Mutating a nanobody against a YhgA-like transposase from Eubacteriales

Target sequence: MLLTEYNEAETMELFKAEYLAEGMEKGMEKGMEKGMEKRLVEQICKKLAKKKSVAAIADELEESEARIELICKIAENYAPNYDVDAILQELSKEA

Starting nanobody (VHH), numbered sequentially along the chain: QVQLVESGGGLVQPGRSLRLSCAASGYTSIILYMAWYRQAPGKQRELVASILSNGNADYADSVKGRFTISRDNGKNTVYLQMNSLKPEDTAVYYCNVGANEYWGQGTQVTVSS

Computed backbone of the complex, before any changes:
């Protein structure tokens, strides 16, 4: 095994790579959370188009009735075309 | 347990009015969709009118301009104001909540001279 000198430039590159990898992982997690929320709203809108109740939607999607009710109250204003992105934007204001 | 109680049916002459009511109980969350259906003897059950919790309403073409659906969210009650009644409106009227999840027992409306 060769003994190598400590290299500050190489060590800084390793820290930068680790910092960037951490930032990418957090960005991926946030993107996955937004994608999952969008998919949830899409499913809710499909079930609203079928005139299902809050209780039925919550049971089928395995979500709380409180969360489903909140989303449904907003989504109703976009019937029958249900603009999912507009619904999502309105939900972020209610947070 | 969810219960739907209809009232307001009866026998009336053509051109008269009736007002139907349906009170829903046993719900723990907002009722999003409420509707009136009707079924005449020998015919399939058909949608008459529907209303969302925000008040947005839809009507069958055969009743537009004569019937008005409304709701009181505080009482979980839906109404059907039926004006200018015709013999062809004779049917059992049913209250519906959710995609066929709950039905009332029906109230008879008969329009006859």

All structures and binding effects described here are computational predictions, not measurements.

1. L52H + A99W rendered the binder less potent in the prediction. In the starting design, Leu52 in CDR2 only grazed target Glu76 and Ala79, while Ala99 in CDR3 lay against target Lys51 and shared a backbone-to-backbone hydrogen bond with it. The variant could not be placed on the target with confidence. An indole may be too bulky where main chains approach so closely, but the histidine could equally have been responsible.

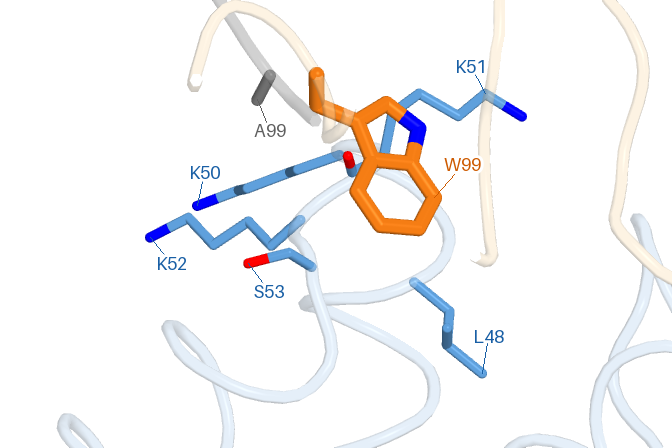
A99W, overlaid on the earlier design's pose near target Lys50, Lys51 and Lys52, with the old side chain gray, the new one orange and target residues blue. Here and below, any dashes link polar atoms that lie close in one sampled model; the description keeps to bonds found in a majority of the models.

2. With N54S, predicted affinity went down. Asn54 in CDR2 had hydrogen-bonded to target Glu76 through its own backbone, and to the Glu76 backbone and Asn77 through its side chain. Serine gave no reliable pose. It is polar too, but shorter, and its hydroxyl probably could not span the partners that the amide reached.

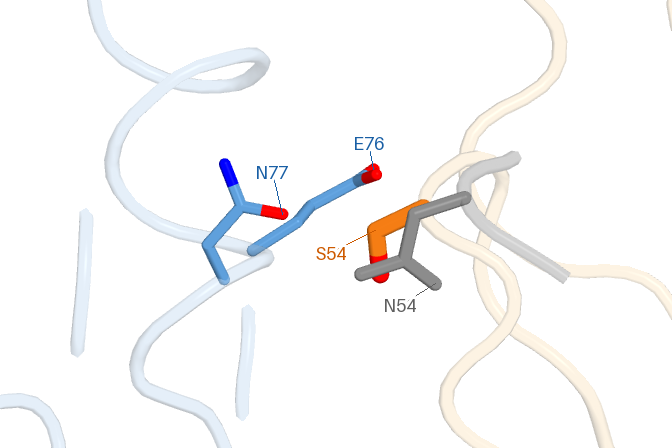
N54S beside target Glu76 and Asn77.

3. L32M + Y33H brought a large predicted improvement over the starting design, and the variant became the incumbent. In CDR1, Leu32 had rested on target Val54 and Cys72; Met32 kept these and added Leu48 and Glu76. His33 lay against target Lys51, as the tyrosine had. Binder Leu52 and Asn54 also settled against Glu76, although binder Ile30 lost its backbone hydrogen bond to target Glu69. The longer, more flexible methionine plausibly filled the largely hydrophobic patch between the target's helices better, but the gain belonged to the pair.

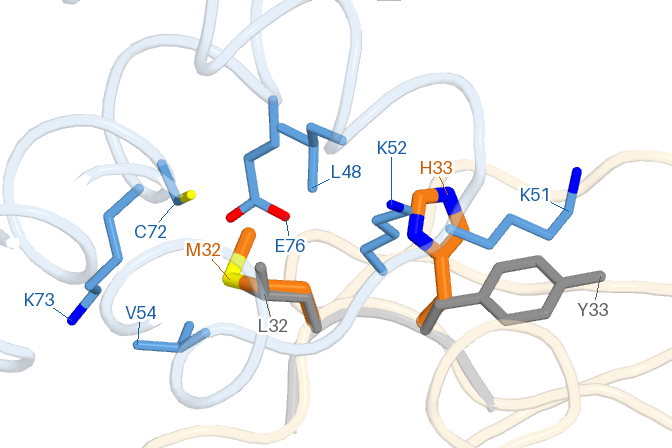
L32M + Y33H among target Leu48, Lys51, Val54, Cys72 and Glu76.

4. Following L52I, the complex showed severely impaired binding in the prediction. The incumbent's Leu52 leaned on target Glu76, whereas the isoleucine variant had no dependable pose. The two residues are isomers, so shape was the likely issue: branching at the beta carbon puts bulk next to the main chain, which may have disturbed CDR2 where it met the target.

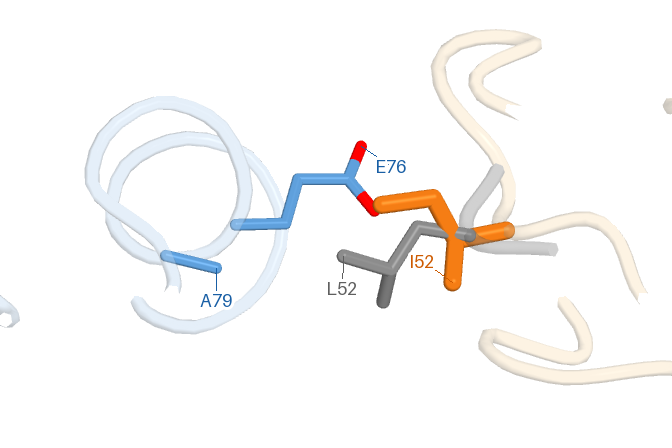
L52I near target Glu76 and Ala79.

5. N54H made the binder far less potent, as modelled. The incumbent's Asn54 both packed against target Glu76 and hydrogen-bonded to it and to Asn77; with histidine, the binder's placement became uncertain. An imidazole can donate and accept hydrogen bonds, but it is larger than an amide and probably presented its polar atoms in unsuitable positions.

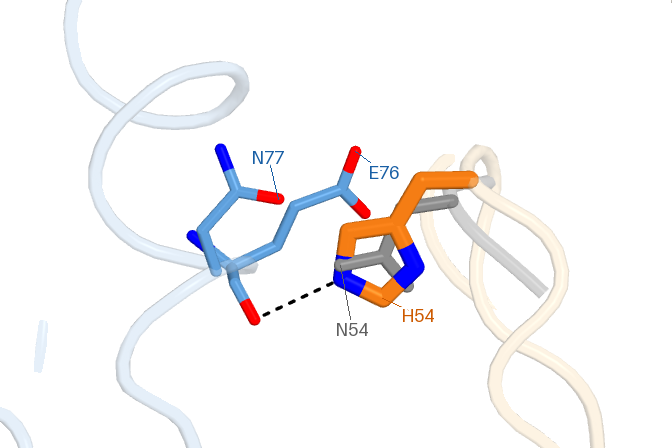
N54H beside target Glu76 and Asn77.

6. For N54R, predicted affinity fell sharply. A positive charge near target Glu76 might look attractive, yet no trustworthy complex emerged to replace the asparagine's network with Glu76 and Asn77. The site seemed to call for short-range hydrogen bonds of a particular geometry, which a long, mobile arginine would struggle to reproduce.

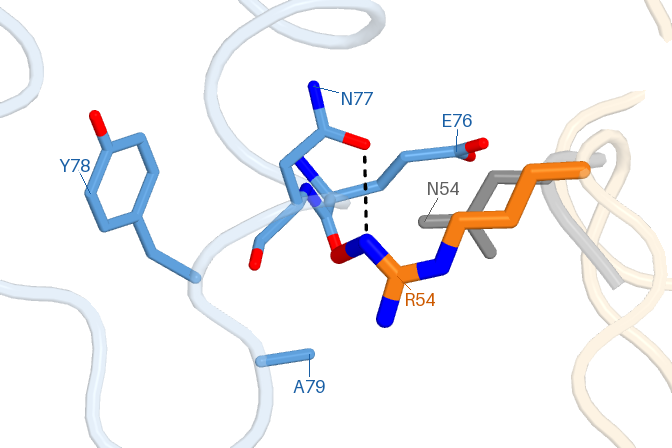
N54R with target Glu76, Asn77, Tyr78 and Ala79.

7. S53K produced a steep predicted decline from the incumbent. Binder Ser53, in CDR2, had engaged target Glu76 with both its backbone and its hydroxyl, and the lysine variant could not be docked convincingly. Lysine would probably overshoot a carboxylate held so close to the loop, and it would also bring positive charge near target Lys73.

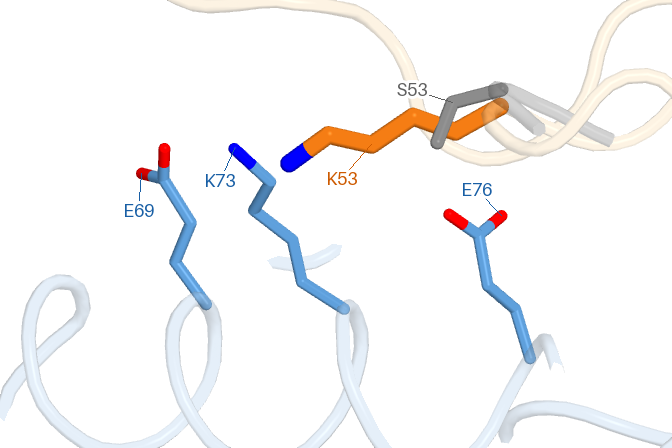
S53K, overlaid on the earlier design's pose, with target Glu69, Lys73 and Glu76.

8. After M32A, modelled binding was greatly weakened. Met32 had reached across target Leu48, Val54, Cys72 and Glu76, and trimming it to a methyl group left no well-defined complex. Alanine presumably left that patch unfilled. This pointed to binder position 32 as a hydrophobic anchor, though it did not establish how much of the earlier gain had come from methionine replacing leucine.

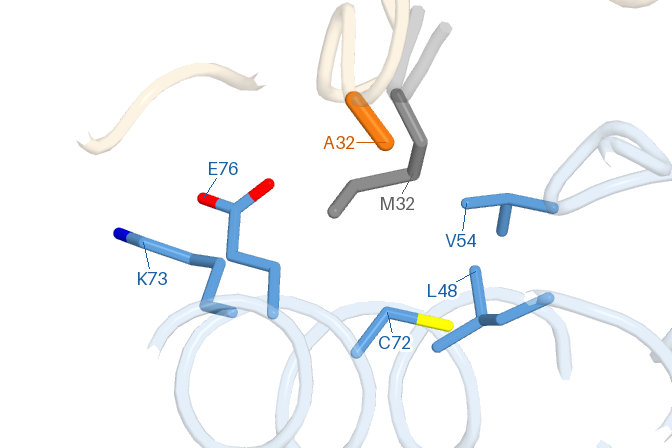
M32A facing target Leu48, Val54, Cys72, Lys73 and Glu76.

9. N54S, now on the Met32/His33 background, left the binder far less potent in the prediction. Once again the asparagine's contacts with target Glu76 and Asn77 gave way to an uncertain pose. The improved CDR1 apparently could not compensate for a shortened side chain at this point in CDR2.

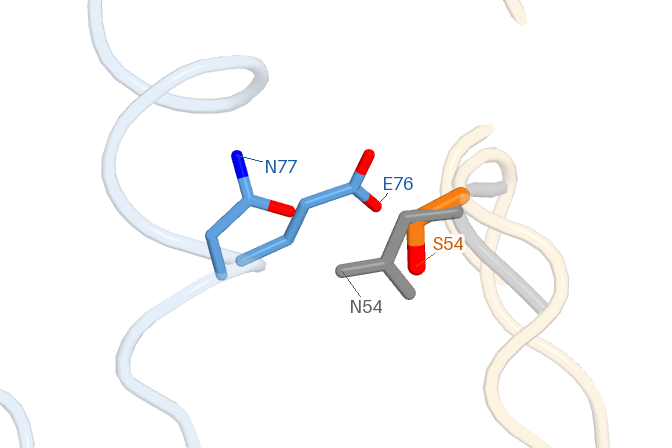
N54S next to target Glu76 and Asn77.

10. With S50I + S53L, computed affinity dropped a long way. In CDR2, binder Ser50 had only brushed target Lys51, while binder Ser53 was hydrogen-bonded to target Glu76. The variant had no credible placement. Leucine cannot offer a carboxylate the hydrogen bond that a hydroxyl does, which made it a reasonable suspect, but the extra bulk of Ile50 may also have contributed.

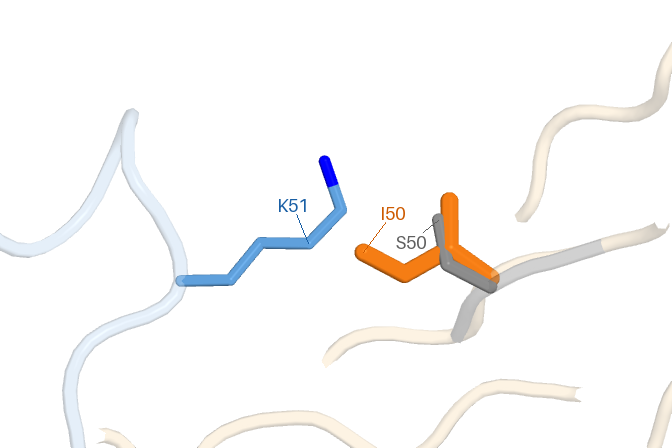
S50I, overlaid on the earlier design's pose, near target Lys51.

11. N100D gave a predicted improvement over the incumbent and was carried forward. Neither Asn100 nor Asp100, in CDR3, made a persistent contact with the target, so direct contacts did not explain the result. The added negative charge may have complemented the target's nearby run of Lys50, Lys51 and Lys52 at a distance, or influenced the shape of CDR3.

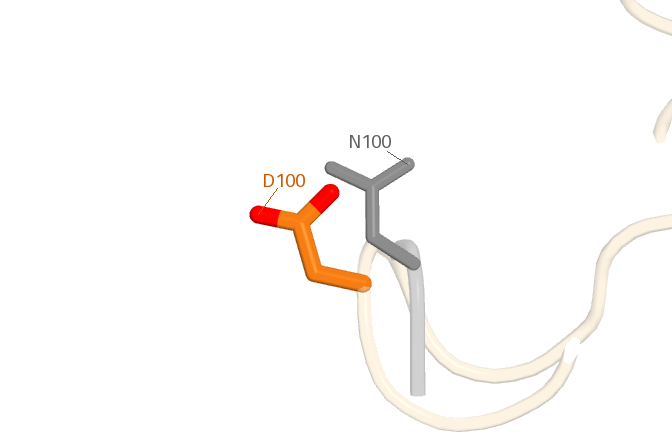
N100D, with no target residue close enough to be drawn.

12. Following S53F + N54R, the complex showed much poorer predicted binding. In the new incumbent, binder Ser53 hydrogen-bonded to target Lys73 as well as Glu76; Phe53 kept only its backbone bond to Glu76. Arg54 retained most of the asparagine's contacts, including Asn77, but lost the bond to the Glu76 backbone. Binder Gly55 and Asn56 picked up hydrogen bonds to Glu76 and framework Leu47 met target Lys51, while Met32 came away from Lys73 and Glu76. The new contacts apparently did not repay the loss of the original close fit.

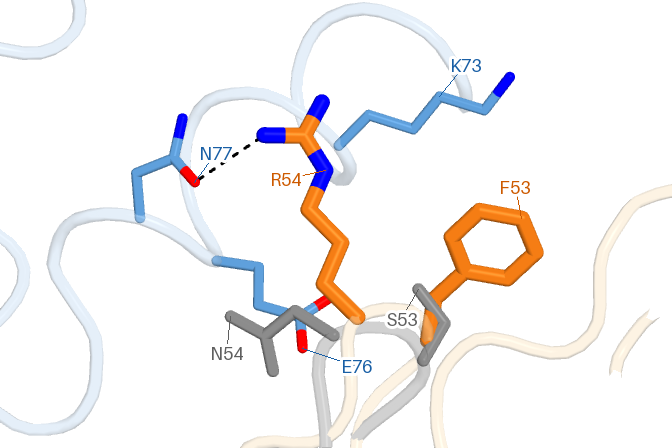
S53F + N54R against target Lys73, Glu76 and Asn77.

13. S29Q left the binder's predicted potency essentially unchanged, and it was not kept. Ser29 in CDR1 had rested against target Val54. Gln29 did the same, extended onto target Ala55 and hydrogen-bonded to its backbone. The extra contacts brought no evident benefit, perhaps because ordering a flexible side chain and stripping it of water cost about as much as they returned.

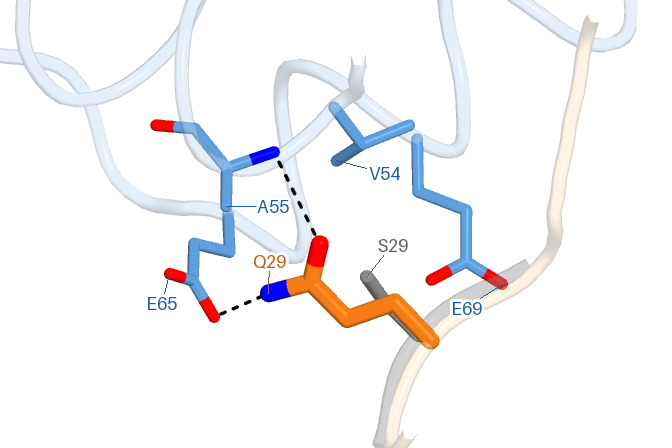
S29Q near target Val54, Ala55, Glu65 and Glu69.

14. For N54Y + G98L, predicted affinity was sharply down. Asn54 had been bonded to target Glu76 and Asn77, and Gly98 in CDR3 had lightly skirted target Lys51, Lys52 and Ser53. No pose could be trusted for the variant. Tyrosine removed an amide that had already proved hard to replace, while leucine may have crowded the target loop or restricted the CDR3 backbone; their effects could not be separated.

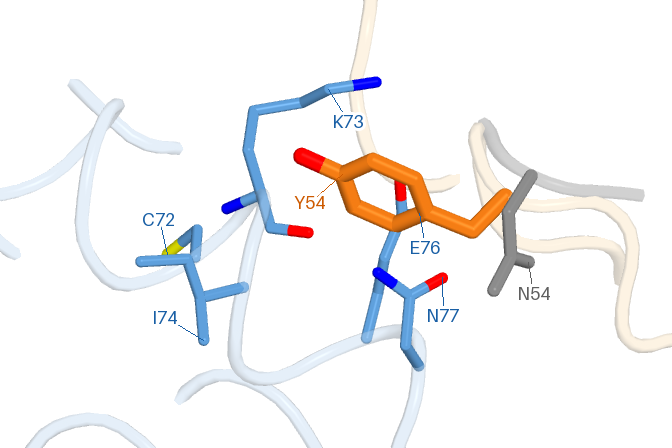
N54Y, overlaid on the earlier design's pose, near target Lys73, Glu76 and Asn77.

15. E101A caused a large predicted decline from the incumbent. Glu101 in CDR3 had hydrogen-bonded to target Ser53, whereas Ala101 made no lasting contact. Binder Asp100 stepped in, bonding to the side chain and backbone of that serine, but Met32 lost contact with target Lys73 and binder Leu52 with target Glu76. This suggested that the glutamate helped seat the whole binder, and its charge may also have mattered beside the lysine-rich loop.

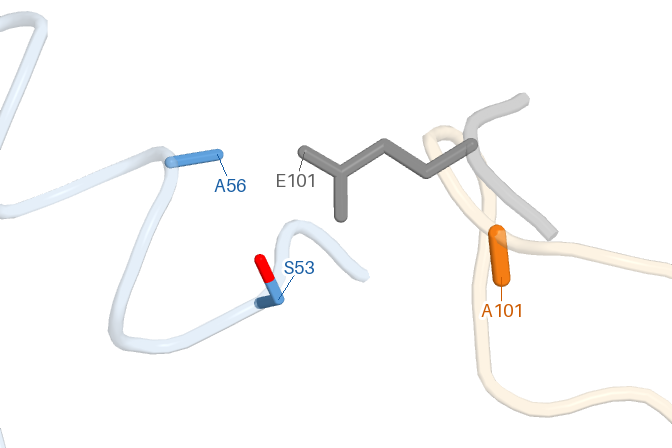
E101A near target Ser53 and Ala56.

16. After H33Y + N54S, computed binding was badly impaired. The incumbent's His33 hydrogen-bonded to the backbone of target Leu48 and lay against Lys51; tyrosine kept only the Lys51 contact. Ser54 retained its own backbone bond and packing with target Glu76, but no longer bonded to the Glu76 backbone or Asn77. Binder Thr28 gained a hydrogen bond to target Glu65, while Met32 left Lys73 and Glu101 released target Ser53. Since N54S had been unfavorable alone, the variant could not show what the histidine itself was worth.

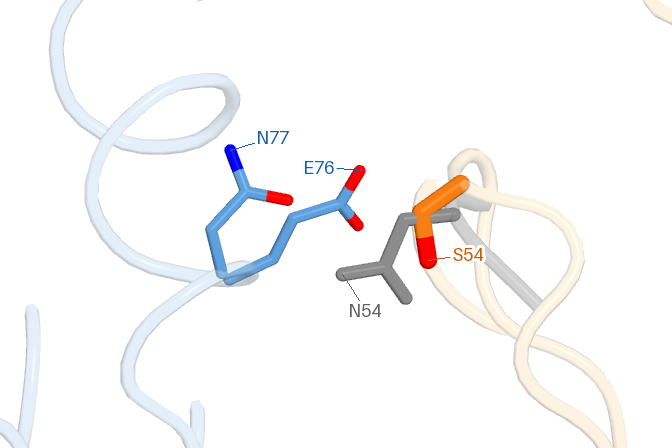
N54S with target Glu76 and Asn77.

17. S50W was predicted to make the binder much less potent. Binder Ser50 by now packed against target Lys51, and Trp50 did too, but Met32 lost its contact with target Lys73. That modest change did not fully explain so large a decline. An indole can lie well along a lysine, but here its bulk may have nudged the binder out of its preferred seat.

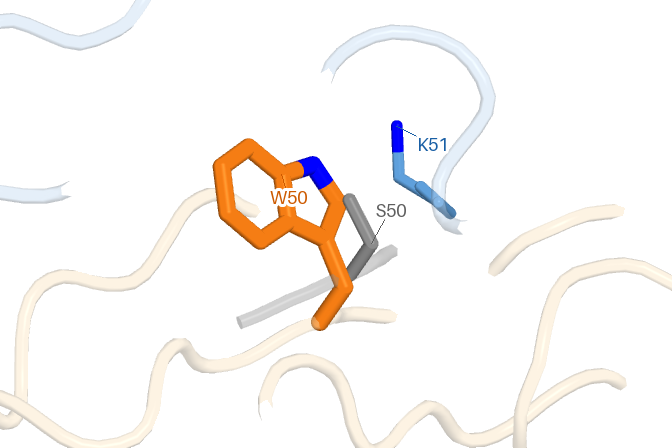
S50W against target Lys51.

18. With M32Y, predicted affinity went down steeply. In the incumbent, Met32 touched target Leu48, Cys72, Lys73 and Glu76; with tyrosine, the binding mode was unresolved. Taken with the alanine result, this suggested a site that needed filling by a pliable aliphatic chain and was poorly suited to a rigid ring with a polar tip.

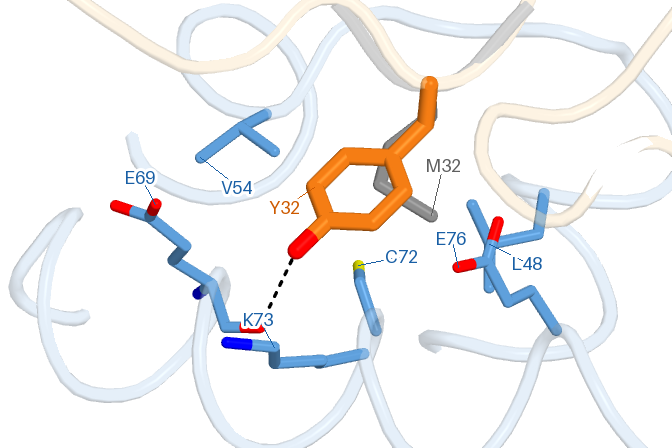
M32Y among target Leu48, Val54, Cys72, Lys73 and Glu76.

19. S29G yielded a predicted improvement over the incumbent and replaced it. Ser29 had lain against target Val54, while Gly29 made no sustained contact, so the contacts did not account for the gain. As glutamine had added contacts here to no advantage, the side chain probably contributed little, and glycine's backbone freedom may have let CDR1 settle more comfortably.

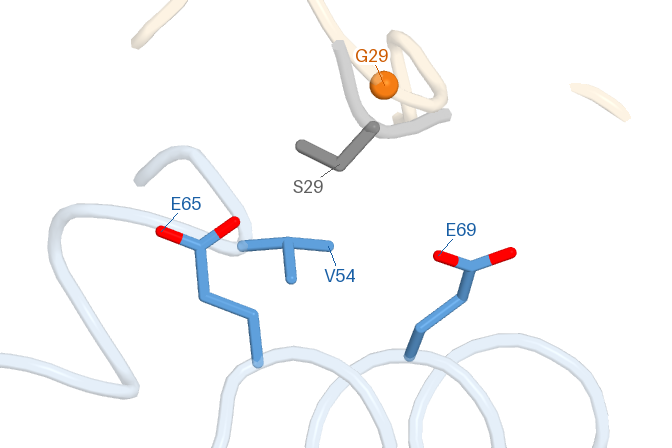
S29G near target Val54, Glu65 and Glu69.

The best design overall carried S29G + L32M + Y33H + N100D. Its predicted binding was far better than that of the starting design, and its interface was modelled with confidence.

Final sequence: QVQLVESGGGLVQPGRSLRLSCAASGYTGIIMHMAWYRQAPGKQRELVASILSNGNADYADSVKGRFTISRDNGKNTVYLQMNSLKPEDTAVYYCNVGADEYWGQGTQVTVSS

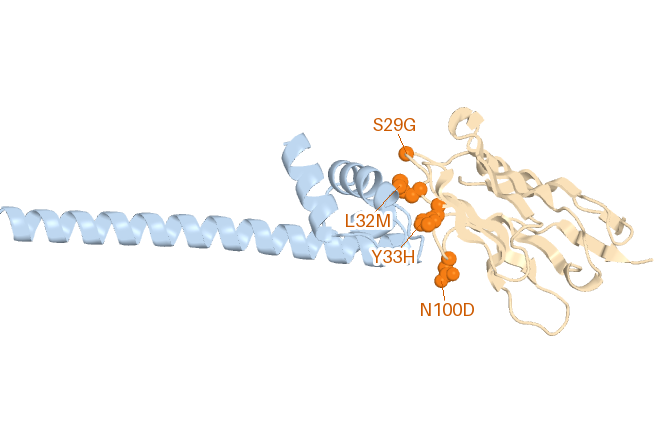
The final complex, with the target pale blue, the binder pale orange and the side chains that differ from the start as orange spheres.

For this target, the predictions favored a hydrophobic anchor flanked by closely fitted polar contacts. The anchor was binder Met32, lying across target Leu48, Val54, Cys72, Lys73 and Glu76; a flexible aliphatic chain suited it, whereas alanine and tyrosine did not. Beside it, His33 bonded to the target's Leu48 backbone and packed against Lys51, although its contribution was never isolated. Binder Ile30, never varied, covered target Glu69 and Lys73.

Around target Glu76, the predictions favored keeping binder Leu52 for packing, Ser53 as a small hydroxyl bridging target Lys73 and Glu76, and Asn54 as a compact amide reaching the Glu76 backbone and Asn77. Every variant that altered these residues fared worse, including those with a conservative swap or an apparently complementary positive charge.

Along the target loop from Lys51 to Ser53, they favored a small, acidic CDR3: Glu101 bonding to target Ser53, Asp100 helping without direct contact, and Ala99 pairing backbone to backbone with Lys51. Bulk was disfavored at binder position 50, and possibly at 98 and 99, which were changed only in combinations. At binder position 29, glycine did best, a reminder that preserving the fit of the central residues counted for more in these predictions than adding contacts around them.